# Designing a nanobody against lumazine synthase

The target is 6,7-dimethyl-8-ribityllumazine synthase from Legionellales, an enzyme of riboflavin biosynthesis. The site spans a strand, neighbouring helices and loops, and the target's N-terminal tail.

Target sequence: MSNQNSVLVISSAYYATLAKKHLQQCEQFLQHSGLTYDIEHVKAGAYELPAVLLQFEKHRPYRGYLLLGLVLEGSTDHYQFIWQHLKECFIQFTLQGKFFGNAIVTASTHALLTERVEQGHRAKEAVEALNYLLNLNAKIKL

Starting nanobody (VHH), 113 residues: DVQLQASGGGSVQAGGSLRLSCVASQNVDSFKQLGWYRQVPGSQRERVALIQGEKLHYAGSVEGRFTISRDNAKNSIYLQMNNLKPEDSAVYYCRAQSSSQYWGQGTQVTVSS

This is the structural model for those sequences.
């Protein structure tokens, strides 16, 4: 039996009210999947999420990670800069065998961002994908 | 906003029992997770027992000896600890979590051989 929860939720605080709703939905899907979890609240945006993950990997690793962020598509260059950084980090995490779910929601407007968060599709898909990866890993190791 | 008050720690000889209590300032059924953790100096805080939904989770070292429970009417979480061993000596913290997490102040458990 583990003496640590299986998943660390790393939650960016930007757009605080909406971020809280997004986190609550992710928690709901985690509970439904039977995944035990802790939450790390990050006082930064989505750009910093990979760095937080790596700090935990070094000092207190989890079986898996769920990355929560909300990103408005402002100027094209700024948005694409953030996503190119995240993409590179996610590729490296995959190649290093890390298990994570991408629960970052993007939208062109605050109204669309709110709608996507309320629909909960990103949260559901991210948790289900992470759960699949963790179960597959456990199954293969038997 | 949420206050958790832990109590029930103390000194006991090996093989003995203790019951820890944790009183919350609001209904405990409003949280997605309720749990007990413990920490010895120089180590990270470790999960001892957890209620998540209708499922109970225990650390392997305490399974069969410890029982987590709650009383929604008293806004309380309990840890019944039986057949205590010296390695169970630690500060025990209760925890309640939904989007935010809240910790009790801790209660010391000391088990002598």
């Amino acid at each position: 039996m583990s003496n640590q929860n299986s998943v660390l939720v790393i939650s960016s605080a930007y757009y605080a009210t909406l971020a809280k709703k997004h986190l609550q939905q992710c928690e709901q899907f985690l509970q439904h999947s039977g995944l035990t979890y802790d939450i790390e609240h990050v006082k930064a945006g989505a750009y910093e999420l990979p760095a937080v993950l790596l700090q935990f990997e070094k000092h207190r690793p989890y079986r898996g990670y769920l990355l929560l962020g909300l990103v408005l598509e402002g100027s094209t260059d700024h948005y694409q800069f953030i996503w190119q950084h995240l993409k590179e980090c996610f590729i490296q995490f995959t190649l290093q065998g890390k298990f994570f779910g991408n629960a970052i929601v993007t939208a062109s407007t605050h109204a669309l961002l709110t709608e996507r968060v309320e629909q909960g599709h990103r949260a559901k898909e991210a948790v289900e994908a992470l759960n699949y990866l963790l179960n597959l890993n456990a199954k293969i190791k038997l | 906003d949420v206050q958790l008050q832990a109590s029930g720690g103390g000194s006991v000889q090996a093989g003995g029992s203790l019951r820890l209590s944790c009183v919350a300032s609001q209904n405990v059924d409003s949280f997605k997770q309720l749990g007990w953790y413990r920490q010895v100096p120089g180590s990270q805080r470790e999960r001892v027992a957890l209620i998540q939904g209708e499922k109970l989770h225990y650390a392997g070292s305490v399974e069969g000896r410890f029982t987590i429970s709650r009383d929604n009417a008293k806004n309380s979480i309990y840890l019944q600890m039986n057949n205590l061993k010296p390695e169970d000596s630690a500060v025990y913290y209760c925890r309640a979590q939904s989007s935010s997490q809240y910790w009790g102040q801790g209660t010391q458990v000391t088990v002598s051989s």

All structures and binding outcomes here come from computation, and none has been measured. Residues are numbered sequentially along each chain, without an antibody numbering scheme. Each candidate changes the binder and is compared with its parent, the best design so far, called the incumbent.

## p.Gln52Glu + p.Ser99Asn + p.Ser100Leu

Problem: Gln52 in CDR2 hydrogen-bonds to the target's Leu35 backbone and rests against its Thr36 and Tyr37. In CDR3, Ser99 bonds to target Glu27 and His41, while Ser100 grazes His41. How do these changes alter the interaction?

Solution: The predicted interaction is greatly diminished, and no reliable pose emerges. A charge beside the target's backbone may be costly, but the three effects cannot be separated.

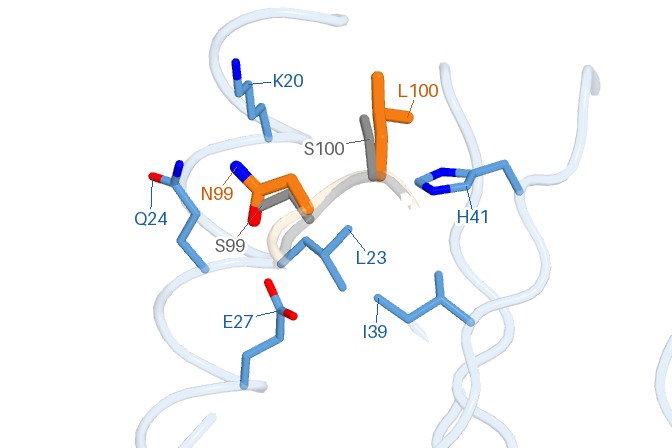
p.Ser99Asn + p.Ser100Leu overlaid on the incumbent's pose near target Glu27 and His41, with old side chains gray, new ones orange and target residues blue. Dashes in these pictures mark polar contacts in a single prediction; the discussion ignores those that don't recur across predictions.

## p.Ser98Gly

Problem: Ser98 in CDR3 lightly contacts target Glu27 and Ile39. Does glycine make a better, worse or equivalent binder?

Solution: A worse binder, as modelled. Gly98 has no lasting contact. Binder Lys32 gains a salt bridge to target Glu27 and binder Arg47 a hydrogen bond to target Thr36, but CDR3 loses its Gln97 packing and Ser99 side-chain bond. Glycine's flexibility may loosen the loop.

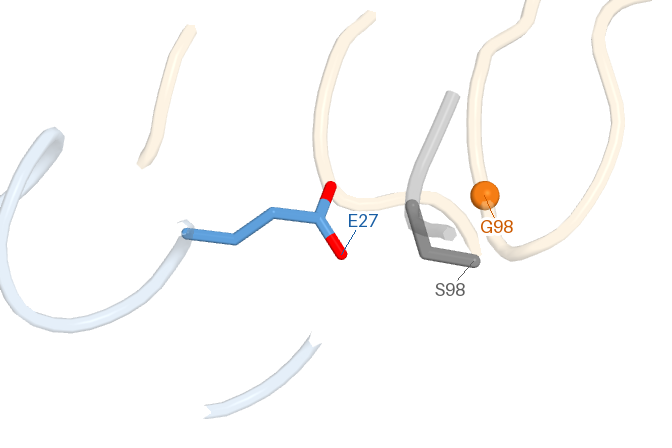
p.Ser98Gly beside target Glu27.

## p.Lys32Thr

Problem: Lys32 in CDR1 lies against Glu27 on a target helix. What does threonine do to recognition?

Solution: Predicted recognition suffers badly, with no dependable placement of the binder. Threonine branches close to the backbone, which may fit poorly here.

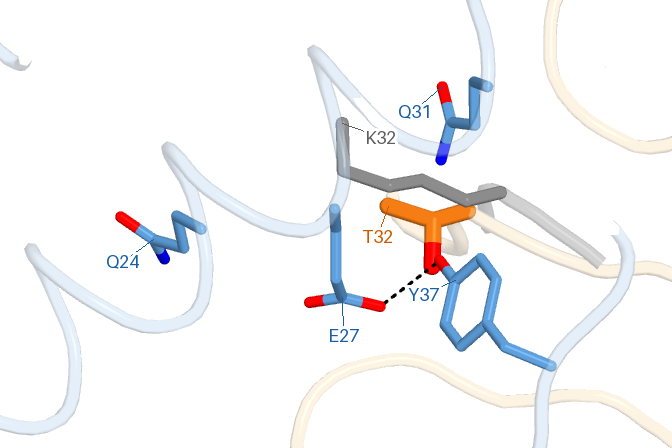
p.Lys32Thr with target Glu27, Gln31 and Tyr37.

## p.Ser98Lys + p.Ser100Glu

Problem: Binder Ser98 skims target Glu27 and Ile39, and binder Ser100 skims target His41. Is binding better with these charged replacements, or not?

Solution: Not better; predicted binding is about the same, so the incumbent stays. Lys98 only brushes target Glu27, Glu100 settles against target His41, and binder Gly60 adds a backbone bond to target Ser2. Both changed positions seem peripheral enough to tolerate charge.

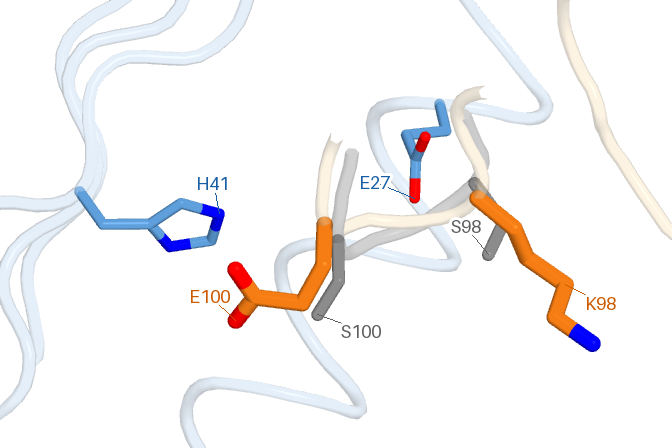
p.Ser98Lys + p.Ser100Glu near target Glu27 and His41.

## p.Ser98Met + p.Ser99Asp

Problem: Binder Ser98 grazes target Glu27 and Ile39, while its neighbour Ser99 hydrogen-bonds to target Glu27 and His41. How does the interaction respond to methionine and aspartate?

Solution: The computed interaction is diminished. Met98 stays marginal. Asp99 forms a salt bridge with target Lys20 but sits near the negative Glu27. That repulsion may outweigh both this bridge and a new one from binder Lys32 to Glu27. Binder Arg47 also loses some contact with the target's tail.

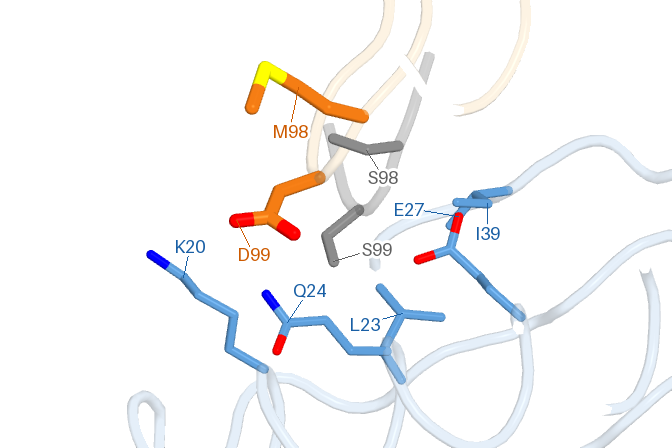
p.Ser98Met + p.Ser99Asp with target Lys20, Glu27 and Ile39.

## p.Gln97Met + p.Ser98Lys + p.Ser99Thr

Problem: In CDR3, Gln97 leans on target Ile39, Ser98 brushes target Glu27 and Ile39, and Ser99 bonds to target Glu27 and His41. Is this candidate better, worse or equivalent?

Solution: It is predicted to bind better and becomes the incumbent. Met97 covers target Tyr37 as well as Ile39, Lys98 remains peripheral, and Thr99 keeps only the backbone bond to target His41. Elsewhere in the binder, Lys32 gains a salt bridge to target Glu27, while Gln33 loses its packing and Tyr37 its bond to target Asn5. Methionine plausibly suits the hydrophobic patch, though no single change can take the credit.

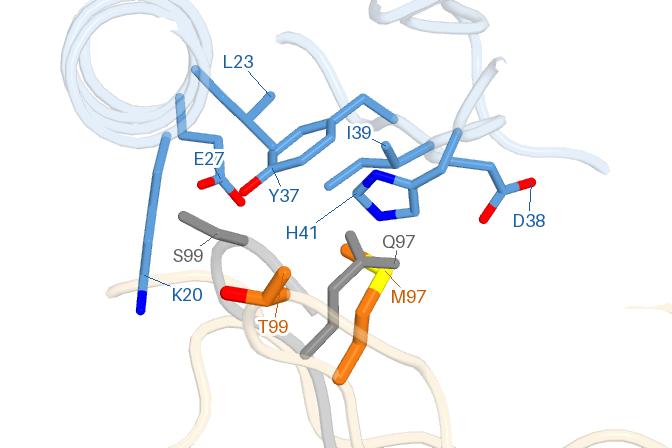
p.Gln97Met + p.Ser99Thr with target Tyr37, Ile39 and His41.

## p.Gln33Tyr

Problem: Gln33 in CDR1 hydrogen-bonds to the backbone of target Tyr37. How well does the binder recognise the target with tyrosine here?

Solution: Recognition is predicted to suffer severely, and no convincing complex forms. A rigid ring probably cannot reproduce the amide's bond to the strand.

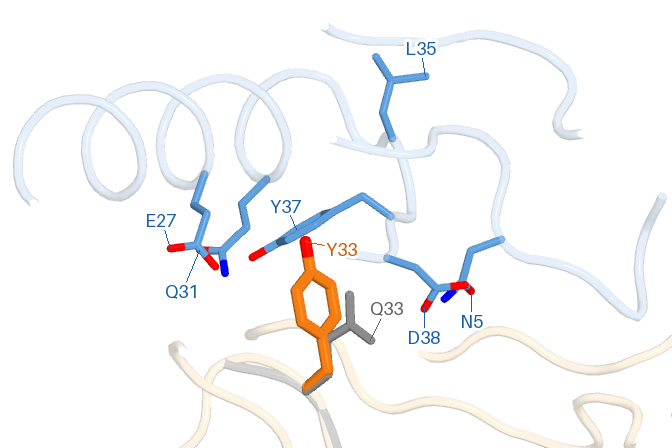
p.Gln33Tyr overlaid on the incumbent's pose near target Leu35, Tyr37 and Asp38.

## p.Ala59Trp

Problem: Ala59 in CDR2 just reaches target Ser2. Is binding better with tryptophan, or not?

Solution: No, predicted binding is far worse, and the pose is uncertain. The large indole may crowd the target's tail, since a light contact need not mean spare room.

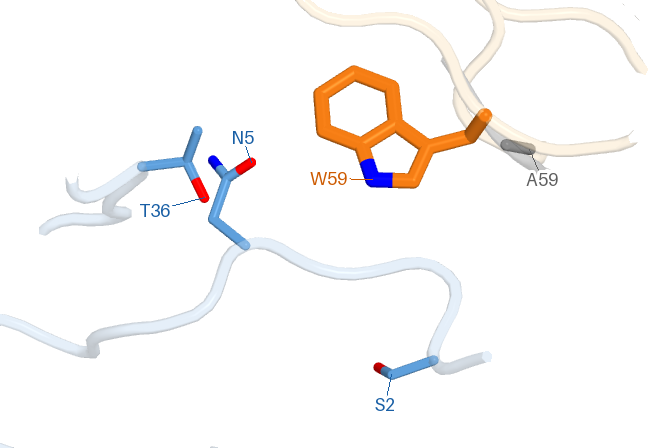
p.Ala59Trp with target Ser2, Asn5 and Thr36.

## p.Thr99Leu

Problem: Binder Thr99 bonds through its backbone to target His41. How does leucine alter the interaction?

Solution: It leaves the modelled interaction about as strong and is not kept. Leu99 retains that bond and nestles against target Lys20 and Leu23, but binder Lys32 loses its packing and salt bridge with target Glu27. Gain and loss may cancel.

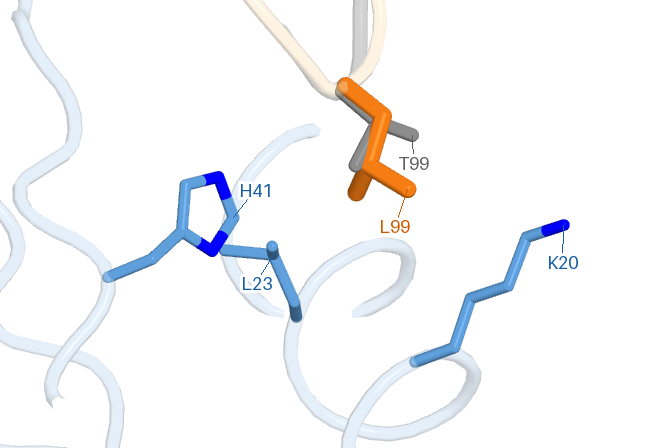
p.Thr99Leu among target Lys20, Leu23 and His41.

## p.Lys32Glu + p.Tyr58Met

Problem: Binder Lys32 lies against target Glu27 and pairs with its charge, while Tyr58 in CDR2 grazes target Ser2. Better binder, worse binder or equivalent?

Solution: A much worse binder by prediction, without a trustworthy pose. Glu32 would plausibly repel the target's glutamate, though removing the binder's aromatic ring at 58 could also matter.

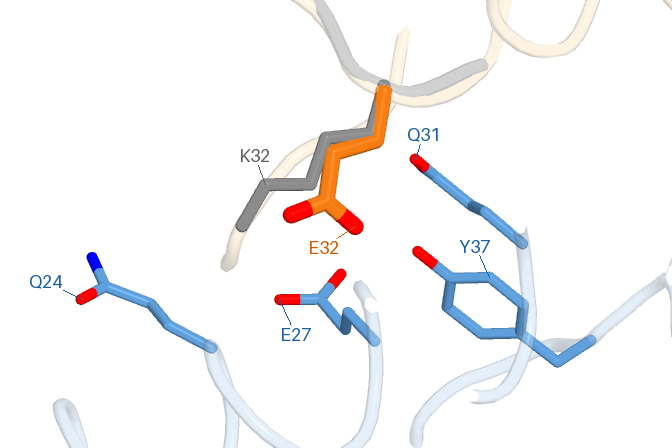
p.Lys32Glu overlaid on the incumbent's pose near target Glu27 and Gln31.

## p.Lys32Tyr

Problem: Tyrosine replaces the binder lysine that forms a salt bridge with target Glu27. What happens to recognition?

Solution: Computed recognition falls sharply, and the binder finds no clear placement. The ring may be too bulky for the space beside the target helix.

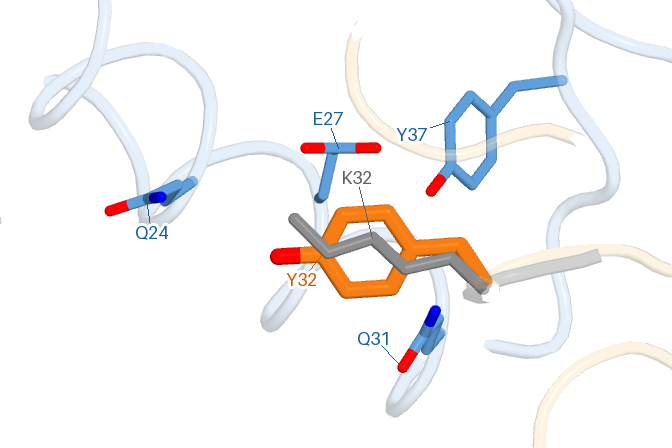
p.Lys32Tyr overlaid on the incumbent's pose near target Glu27, Gln31 and Tyr37.

## p.Met97Ile

Problem: Binder Met97 spans target Tyr37 and Ile39. Is binding better with isoleucine, another hydrophobic residue?

Solution: No, it is expected to be far worse. Ile97 reaches only Ile39, and binder Thr99 loses its backbone bond to target His41, although binder Gln33 and Tyr37 recover their earlier contacts. Methionine's reach and flexibility seem to matter beyond hydrophobicity alone.

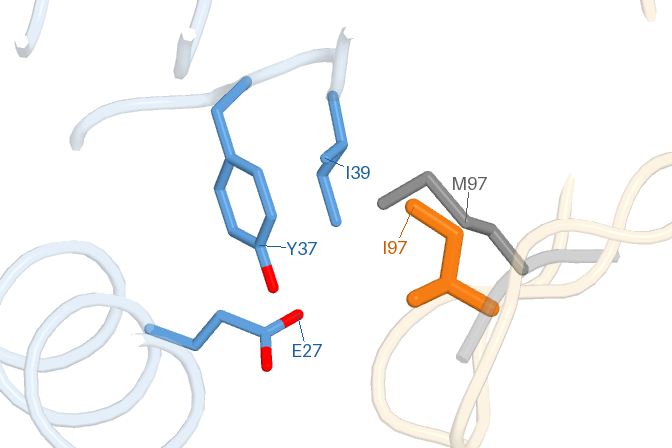
p.Met97Ile facing target Tyr37 and Ile39.

## p.Lys32Ala

Problem: Binder Lys32 meets target Glu27 through packing and a salt bridge. How does alanine alter the interaction?

Solution: The predicted interaction is enhanced, making this the incumbent. Ala32 only brushes target Glu27, Gln31 and Tyr37. However, binder Thr99 gains packing against target Leu23 and a backbone bond to Glu27, and binder Tyr37 bonds again to target Asn5. A methyl group may let the surfaces settle together. Flexible lysine perhaps fits tolerably through its favourable charge, which threonine, glutamate and tyrosine lack.

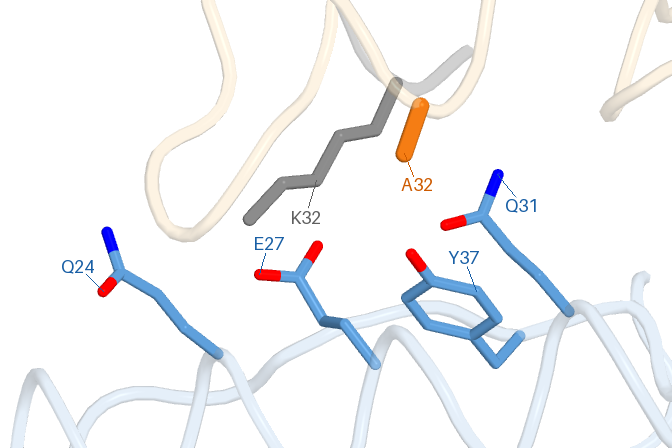
p.Lys32Ala with target Glu27, Gln31 and Tyr37.

## p.Ser30Lys + p.Ser100Glu

Problem: Ser30 in CDR1 has no persistent target contact, and Ser100 in CDR3 skims target His41. Is the candidate better, worse or equivalent?

Solution: A better binder, as computed, and both changes carry forward. Lys30 still lacks a steady partner, and Glu100 still only skims the histidine. Elsewhere, binder Ala59 and Thr99 gain packing against target Asn3 and Lys20, respectively. The changed residues' own contacts do not explain the improvement.

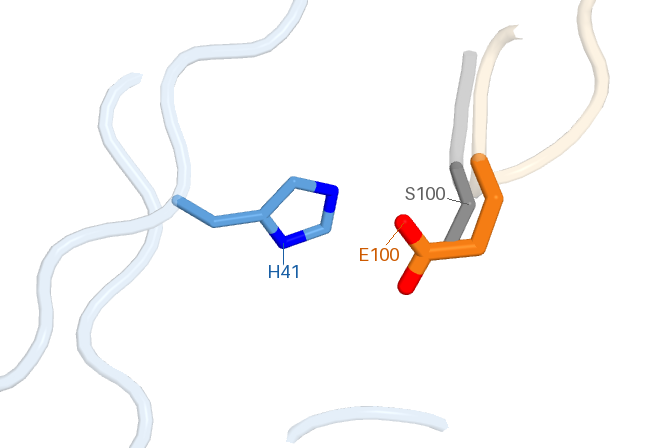
p.Ser100Glu beside target His41.

## p.Gln33His + p.Ala59His + p.Thr99Tyr

Problem: Binder Gln33 bonds to the target's Tyr37 backbone, and binder Ala59 rests on target Asn3. Binder Thr99 contacts target Lys20, Leu23, Glu27 and His41. How do three ring-bearing replacements affect recognition?

Solution: Modelled recognition suffers greatly, leaving no reliable pose. Crowding is plausible, given the earlier results with rings at 33 and 59, but the cause is not isolated.

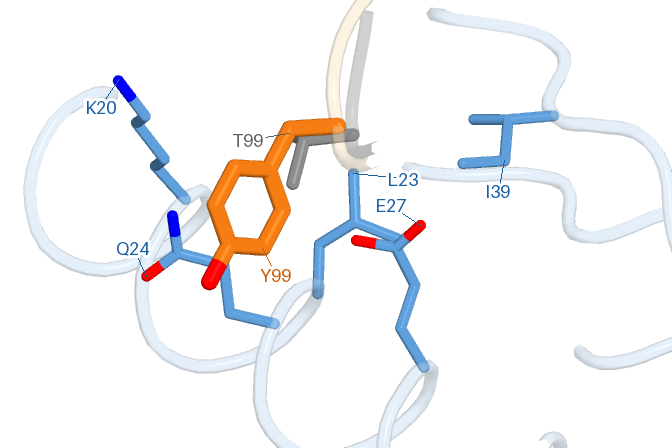
p.Thr99Tyr overlaid on the incumbent's pose near target Lys20, Leu23 and Glu27.

## p.Gln52Asp

Problem: Binder Gln52 bonds to the target's Leu35 backbone and lies across its Thr36 and Tyr37. Is binding better with aspartate, or not?

Solution: No, computed binding is much worse, with no credible docking. Aspartate is shorter and cannot donate a side-chain hydrogen bond, so it probably forfeits that backbone link.

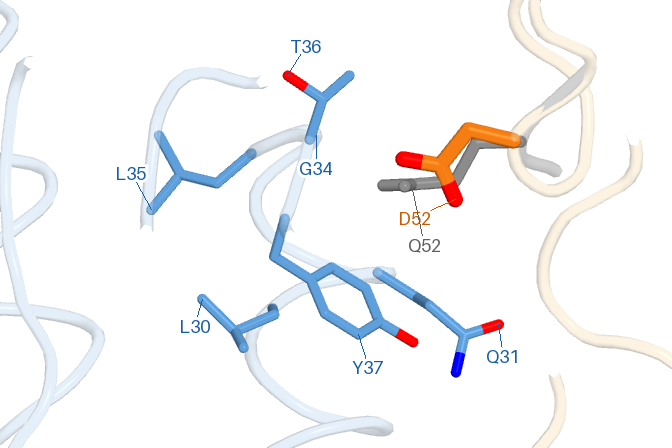
p.Gln52Asp overlaid on the incumbent's pose near target Leu35, Thr36 and Tyr37.

## p.Gln52Arg + p.Tyr58Phe + p.Lys98His

Problem: Binder Gln52 engages target Leu35 through Tyr37, while binder Tyr58 and Lys98 graze target Ser2 and Glu27, respectively. What do these changes do to the interaction?

Solution: The predicted interaction is strongly diminished, and the pose is unresolved. Arginine may be too long for glutamine's place, although the other changes could contribute.

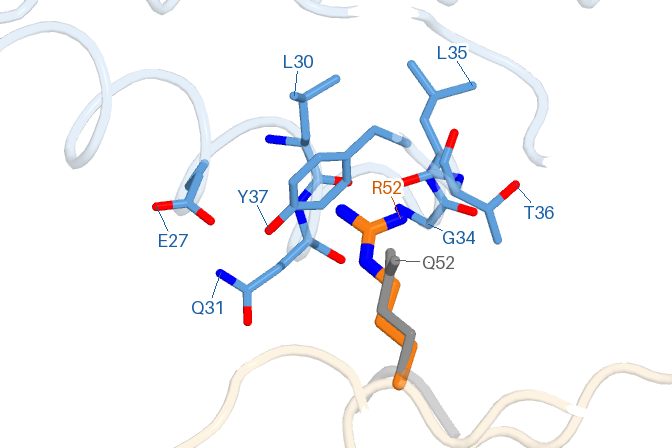
p.Gln52Arg overlaid on the incumbent's pose near target Leu35, Thr36 and Tyr37.

## p.Gln52Asn

Problem: Binder Gln52 bonds to the target's Leu35 backbone and touches its Thr36 and Tyr37. Asparagine offers the same amide on a chain one carbon shorter. How does recognition fare?

Solution: Predicted recognition suffers heavily. Asn52 keeps only the contact with target Thr36, and binder Tyr37 and Gln44 lose their holds on target Asn5 and Arg60. The amide apparently needs glutamine's full reach.

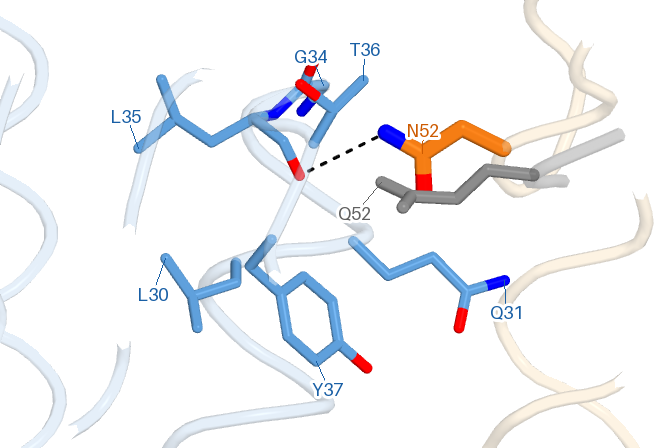
p.Gln52Asn with target Leu35, Thr36 and Tyr37.

## What this target wants from a binder

The best design carries p.Ser30Lys + p.Lys32Ala + p.Gln97Met + p.Ser98Lys + p.Ser99Thr + p.Ser100Glu. It is predicted to bind far better than the start, with a confidently modelled interface.

Final sequence: DVQLQASGGGSVQAGGSLRLSCVASQNVDKFAQLGWYRQVPGSQRERVALIQGEKLHYAGSVEGRFTISRDNAKNSIYLQMNNLKPEDSAVYYCRAMKTEQYWGQGTQVTVSS

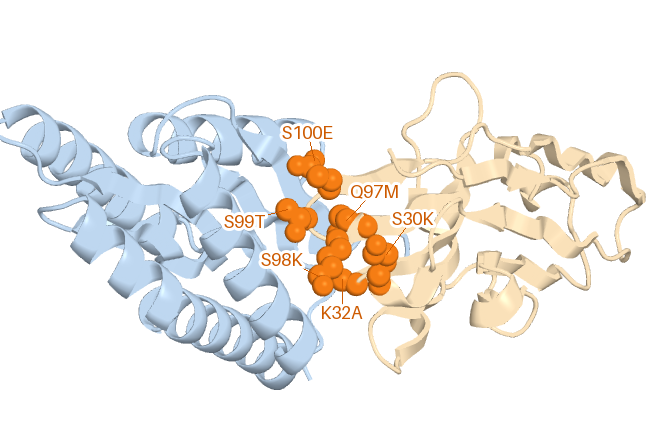
The final complex, with the target pale blue, the binder pale orange and side chains that differ from the start as orange spheres.

The predictions favor keeping glutamine at binder positions 33 and 52, where neutral amides reach the target's backbone. Nearby, binder Leu50 and His57 rest on target Thr36, and binder Arg95 pairs with target Asp38. The framework also carries the interface, although no candidate varies it: its Tyr37, Glu46, Arg47 and Gly60 hold the target's tail, and its Gln44 and Arg45 bond to target Arg60.

At binder position 32, they favor a small alanine, which ends up against target Gln31, even over a salt-bridging lysine. Position 97 suits a long, unbranched methionine across target Tyr37 and Ile39. Position 99 accommodates threonine, which combines packing with hydrogen bonds, and leucine appears comparable. The peripheral positions 30, 98 and 100 accept charge.

The predictions disfavor shortening binder residue 52, threonine or tyrosine at 32, large rings at 33 or 59, isoleucine at 97 and glycine at 98. Acidic side chains facing target Glu27 also look unfavorable, although that evidence comes only from combined changes.